Q: The target is PqqD, the peptide chaperone of pyrroloquinoline quinone biosynthesis: MSEPSTDTSIPRLAVGCRVRTVSPDEAMLLVPEGALRLKGAASEIISLIDGQRSVNAITTLLQQKHPATDSSQIAAEVNQFLEKLHARSVLLYKD

The starting nanobody, numbered sequentially along its chain: EVQLVESGGGLVQTGGSLRLSCTASGSFLGFFDRGWYRQVPGTQYELVAGIELFRGIKYEDSVKGRFTISRDNAKNTLYLQMNSLKPEDTGMYYCAGYPFSGSAGSWGQGTQVTVSS

Modelled complex:
Amino acid sequence: MSEPSTDTSIPRLAVGCRVRTVSPDEAMLLVPEGALRLKGAASEIISLIDGQRSVNAITTLLQQKHPATDSSQIAAEVNQFLEKLHARSVLLYKD
Amino acid sequence: EVQLVESGGGLVQTGGSLRLSCTASGSFLGFFDRGWYRQVPGTQYELVAGIELFRGIKYEDSVKGRFTISRDNAKNTLYLQMNSLKPEDTGMYYCAGYPFSGSAGSWGQGTQVTVSS
């Protein structure tokens, strides 16, 4: 039986934070303190945060897009990335 | 500002091994898509090894089979295990984002690797 990880929490960027797409593989995360350039996996994850997709929806989209990558590893990396943003108050969750 | 601290370099004989470490501190988002770069005397910076979640691990041809990149997200640490070292591997080693356009301001001090013949 596959691991049932259905996180229905909906992440959104905190007030004063935005994402600007630079290219298909690059985004800028704008925060009050400045800007962070994100590439690769980080840019793909941050670009899916729209205040409407749940964590599970973000993870599923990335698993479908990257079938050669281990699905549980994608889930773990998404969770770790979102957790780091949340710990820095860049990301909040809707109830 | 993120600070990257490379360590683990040193002087070693041909055929020897070293393990490099890179630890991120400050407000860094972790080691998604990170790599090791080196500057061999008389050359430009080159990618030695990179790790990307979706595209996997990439090695420069001359180090394949000898070097292994890995990471520990809980410790915010990136590793490079270097085996069967050759004099040609001598250089200053830096960690940075991968793929990375790089500027001098986004590197740490680096860690020197010197391989004697």

A: All structures and effects on binding here are computed estimates, not measurements.

Q: True or false: F54H, in CDR2, would cost the binder some of its binding to PqqD.

A: True, binding is predicted to fall. Neither version has a reliable pose, so contacts can't explain why. The starting design remains the template, the best so far, on which each step builds.

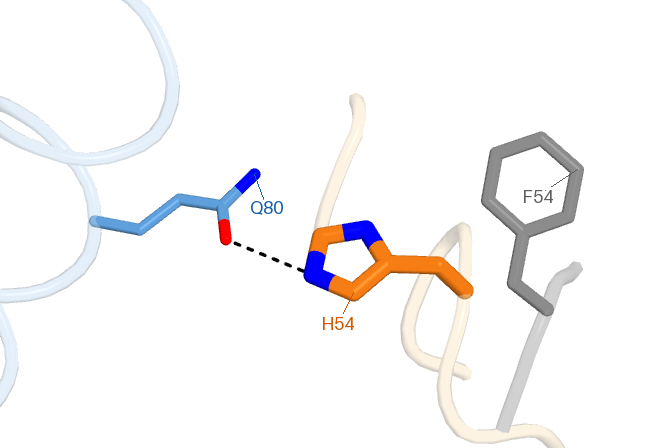
F54H near target Gln80, with the old binder laid onto the new pose, the old side chain gray, the new one orange and target residues blue. Throughout, dashed lines are the polar contacts of just the one model drawn; the text goes by what most predictions agree on, which may be fewer bonds.

Q: Claim: the F54M variant and the template bind about equally. True or false?

A: False; the variant is predicted to bind worse and is dropped. Methionine keeps the position hydrophobic but trades a flat ring for a flexible chain. Whether that matters is unclear, as the pose stays uncertain.

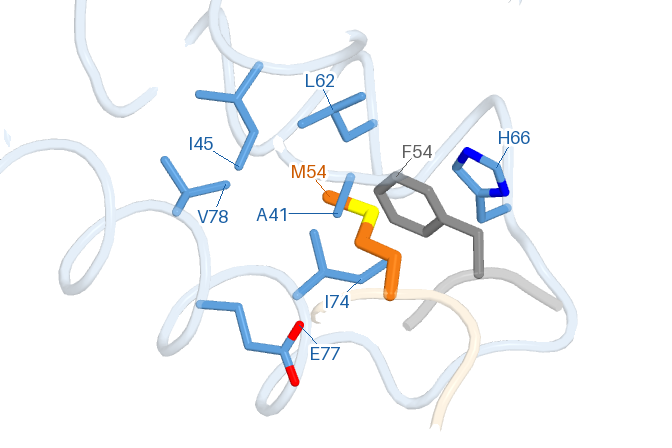
F54M with target Ala41, Ile45, Leu62, His66 and Ile74.

Q: Would F32L in CDR1, together with F54N, strengthen the binder's grip?

A: No, the modelled grip weakens, and the template stays. Both aromatic rings go, one for an aliphatic side chain and one for a polar amide. No dependable pose emerges, and the two effects can't be separated.

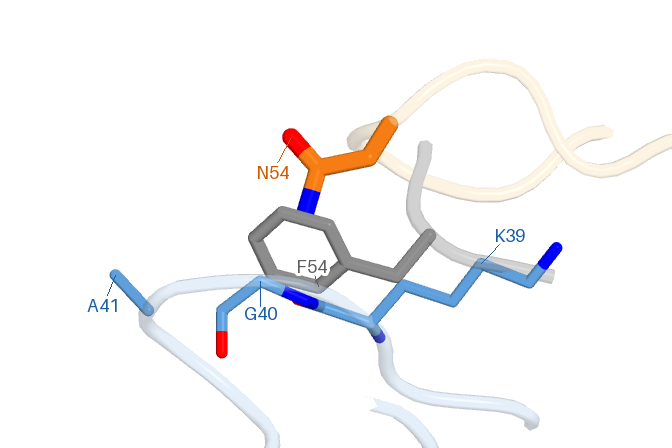
F54N near target Lys39, Gly40 and Ala41, with the old binder laid onto the new pose.

Q: True or false: R55H, in CDR2, would boost affinity.

A: False; predicted affinity stays about level. Histidine is shorter than arginine and mostly uncharged, but with both poses uncertain, this says little about the site. The template keeps Arg55.

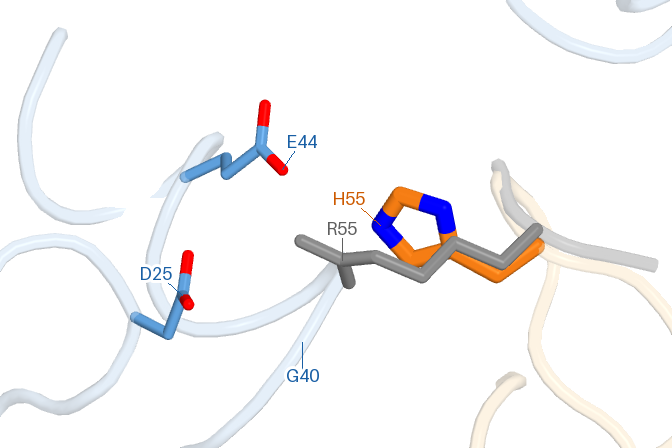
R55H with target Asp25, Gly40 and Glu44.

Q: Does combining F54N with S101D, in CDR3, gain or lose affinity?

A: It loses predicted affinity and is set aside. The pair removes a ring and adds a negative charge, again with no trustworthy contacts to interpret.

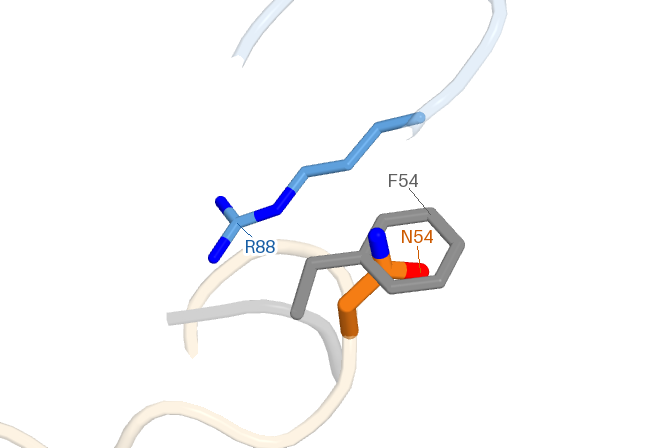
F54N near target Arg88, with the old binder laid onto the new pose.

Q: If F32I went into the binder, would the complex be more or less stable?

A: Far more stable, by prediction. The design now has a credible pose, with the binder's Ile32 resting against target Ala41, Ala42, Glu77 and Phe81. A compact, branched hydrophobic side chain plausibly fits this largely nonpolar helical surface better than a bulky ring. This variant becomes the template.

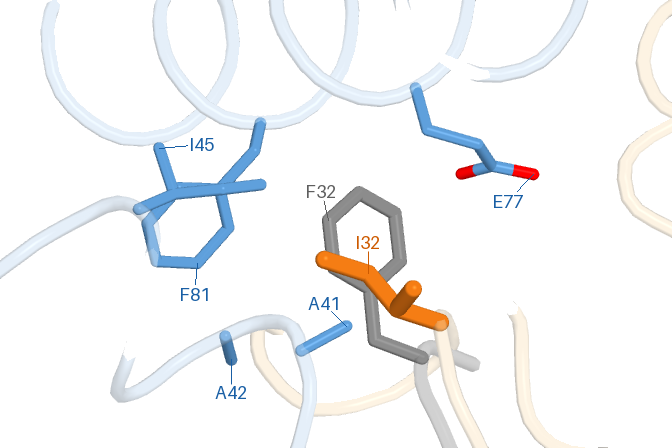
F32I with target Ala41, Ala42, Ile45, Glu77 and Phe81.

Q: True or false: S27H with D33V, both in CDR1, would cost some binding.

A: True, the predicted loss is large. In the template, Ser27 hydrogen-bonds to target Arg88 through both backbone and side chain, and Asp33 bonds to the backbone of target Ala41. Valine's side chain can't make such a bond, though either replacement could be responsible. The variant has no clear pose and is discarded.

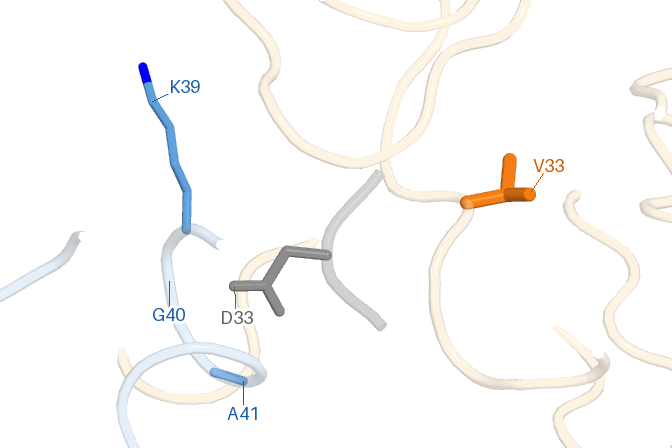
D33V near target Lys39, Gly40 and Ala41, with the variant laid onto the template's pose.

Q: Claim: a variant with L29F and D33E in CDR1 binds about as well as the template. True or false?

A: False; it is predicted to bind far worse, so the template stands. The binder's Leu29 lies against target Leu36, Lys84, Leu85 and Arg88, where a ring may be too bulky. Glutamate keeps Asp33's charge but may overreach the Ala41 backbone. Either could explain why the pose becomes unreliable.

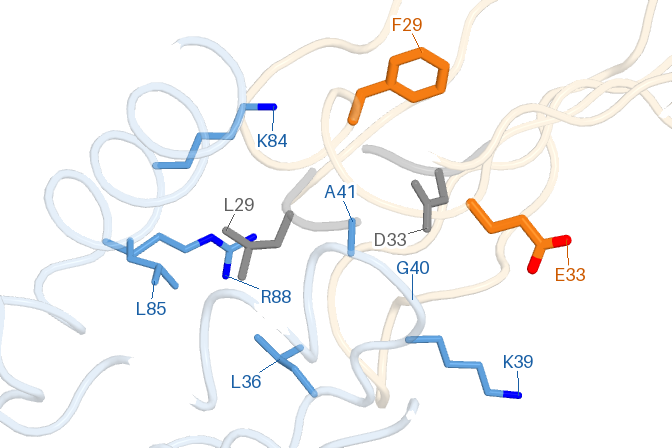
L29F and D33E near target Leu36, Ala41, Lys84, Leu85 and Arg88, with the variant laid onto the template's pose.

Q: Would D33N plus F54H strengthen the grip?

A: No, the computed grip is much weaker, and neither is kept. The template's Phe54 nestles among target Ala41, Glu44, Leu62, His66 and Ile74, which a smaller, more polar histidine may fill poorly. Asparagine resembles Asp33 but lacks its charge. The pose dissolves, and the blame can't be divided.

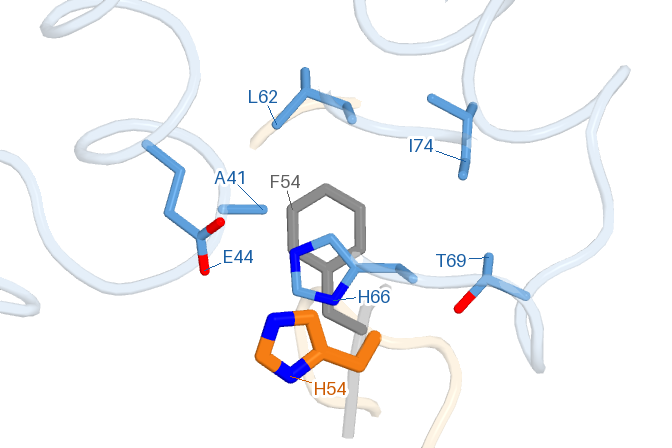
F54H near target Ala41, Glu44, Leu62, His66 and Ile74, with the variant laid onto the template's pose.

Q: True or false: F54L with F100L, in CDR3, would boost affinity.

A: False; predicted affinity drops sharply, leaving the template unchanged. The variant has no settled pose. The binder's Phe100 only grazes target Lys39 while Phe54 is extensively packed, so position 54 is the likelier cause, though this pair can't prove it.

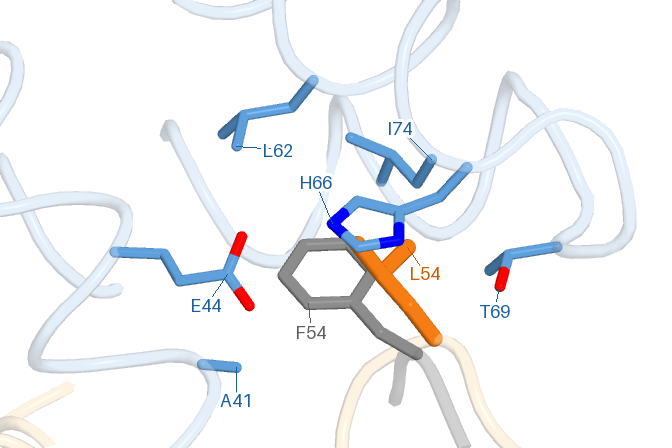
F54L near target Ala41, Glu44, Leu62, His66 and Ile74, with the variant laid onto the template's pose.

Q: Does S101D on its own gain or lose affinity?

A: It loses a great deal of predicted affinity, so Ser101 stays. That serine sits against target Lys39, which might seem to invite an acid, yet aspartate leaves no convincing pose. The contacts don't explain this; perhaps the spot is too tight or too sheltered from water for a carboxylate.

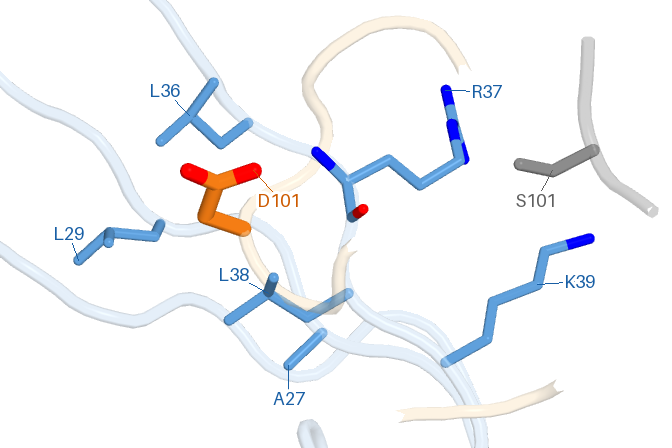
S101D near target Leu36, Arg37, Leu38 and Lys39, with the variant laid onto the template's pose.

Q: With F100Y, would the complex be more or less stable?

A: About equally stable in the prediction. Where Phe100 brushes target Lys39, Tyr100 leans on target Leu36 and Arg88, and the pose shifts. The binder's Leu29 gains packing on Gln80 and a backbone hydrogen bond to Lys84, and its Gly30 gains one to Glu77.

Meanwhile Ser27 loses its backbone bond to target Arg88, Leu29 leaves that arginine, and Leu53 leaves target Thr69. The exchanges seem to cancel, and the template keeps Phe100.

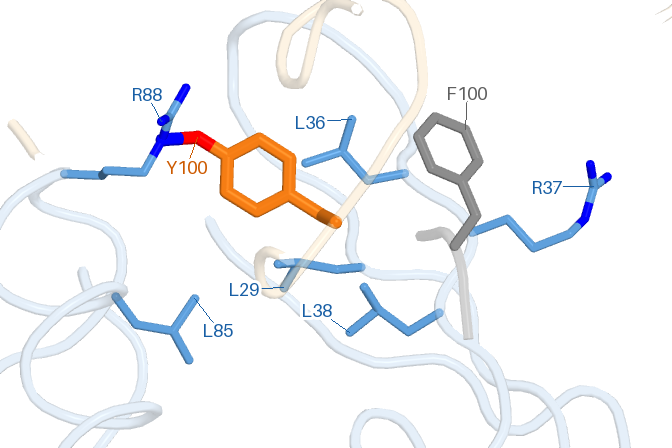
F100Y near target Leu36, Leu85 and Arg88, with the old binder laid onto the new pose.

Q: True or false: Y98L, in CDR3, would cost some binding.

A: False; it gains predicted binding and becomes the template. Tyr98 has no lasting target contact, and Leu98 only skims target Lys39 and Gly40. However, the neighboring Pro99 now packs against target Asp25 and forms a backbone hydrogen bond to Lys39, so removing the ring may let the loop settle closer.

Elsewhere, framework Asn73 bonds to target Gln80 through its side chain instead of its backbone, and Ser27 loses its backbone bond to Arg88.

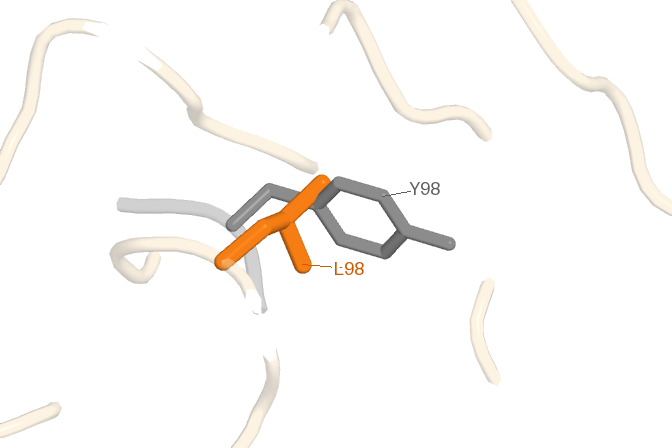
Y98L, with no target residue close enough to be drawn.

Q: Claim: the I32R variant and the template bind about equally. True or false?

A: False; predicted binding is far worse, and Ile32 is retained. Isoleucine fits against target Ala41, Ala42 and Phe81, whereas arginine makes only glancing contact with Glu77 and Phe81. The binder's Phe54 also loses touch with target Leu62. A long, charged side chain apparently can't replace the nonpolar packing, even with a glutamate nearby.

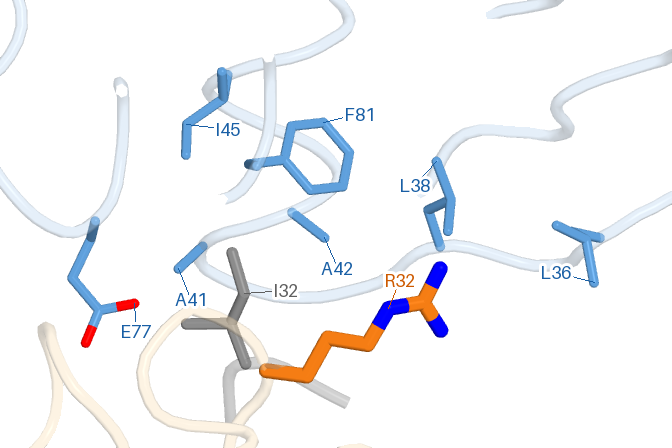
I32R with target Ala41, Ala42, Ile45, Glu77 and Phe81.

Q: Would F54L alone strengthen the grip?

A: No, it greatly weakens the predicted grip and is not kept. Phe54's contacts with target Ala41, Glu44, Leu62, His66 and Ile74 give way to an undefined pose. Since leucine and methionine both fare worse, hydrophobicity alone seems insufficient. Histidine's earlier result suggests that the site prefers a ring both large and nonpolar.

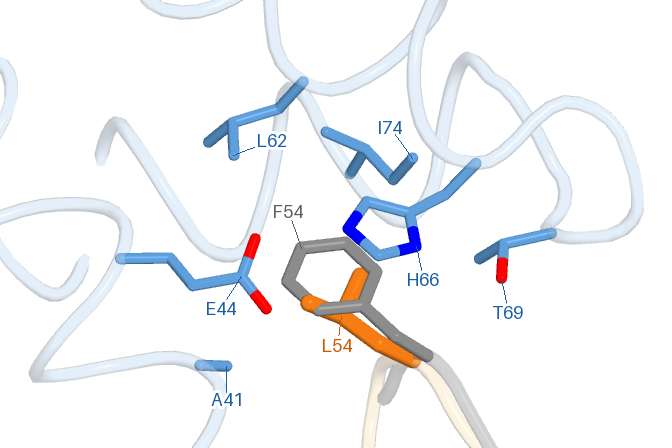
F54L with target Ala41, Glu44, Leu62, His66 and Ile74.

Q: True or false: S27M in CDR1, with G97P in CDR3, would boost affinity.

A: True, predicted affinity goes up, and both are carried forward. Ser27 by now hardly reaches target Arg88, while Met27 lies on Val31 and Leu36, a hydrophobic strand surface suited to methionine. Pro97 turns glycine's faint contact with target Lys39 into packing and may stiffen the loop. The binder's Phe31 also gains contact with target Arg37. Neither replacement can be credited separately.

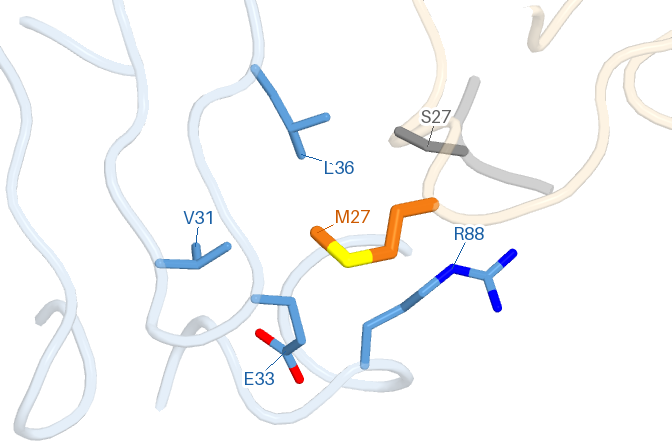
S27M with target Val31, Glu33, Leu36 and Arg88.

Q: Which design is best overall?

A: The one carrying S27M, F32I, G97P and Y98L. It is predicted to bind far better than the start, with moderate confidence in its interface: EVQLVESGGGLVQTGGSLRLSCTASGMFLGFIDRGWYRQVPGTQYELVAGIELFRGIKYEDSVKGRFTISRDNAKNTLYLQMNSLKPEDTGMYYCAPLPFSGSAGSWGQGTQVTVSS

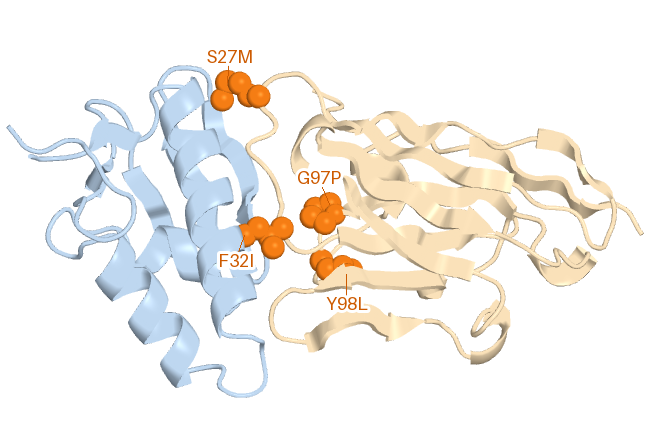
The final complex, with the target pale blue, the binder pale orange and side chains that differ from the start as orange spheres.

Q: What does this target want from a binder?

A: The predictions most clearly favor compact, hydrophobic isoleucine at binder position 32, against target Ala41, Ala42 and Phe81, and phenylalanine at 54, beside Leu62, His66 and Ile74. They also favor nonpolar cover for target Val31 and Leu36 from Met27 and Leu29, and a CDR3 close to target Lys39, with Pro97, Pro99, a small neutral Ser101 and leucine rather than tyrosine at 98.

Polar contacts complete the modelled interface. The binder's Asp33 bonds to the Ala41 backbone and looks worth keeping, though it is never changed alone. Arg55 forms a salt bridge with target Asp25, while framework Arg71, Asn73 and Asn76 meet target Glu77, Gln80 and Lys84, although no step tests those three.

The predictions argue against arginine or phenylalanine at 32, smaller or more polar substitutes at 54, and aspartate at 101. An opposite charge nearby on the target is not reason enough to add a charged side chain.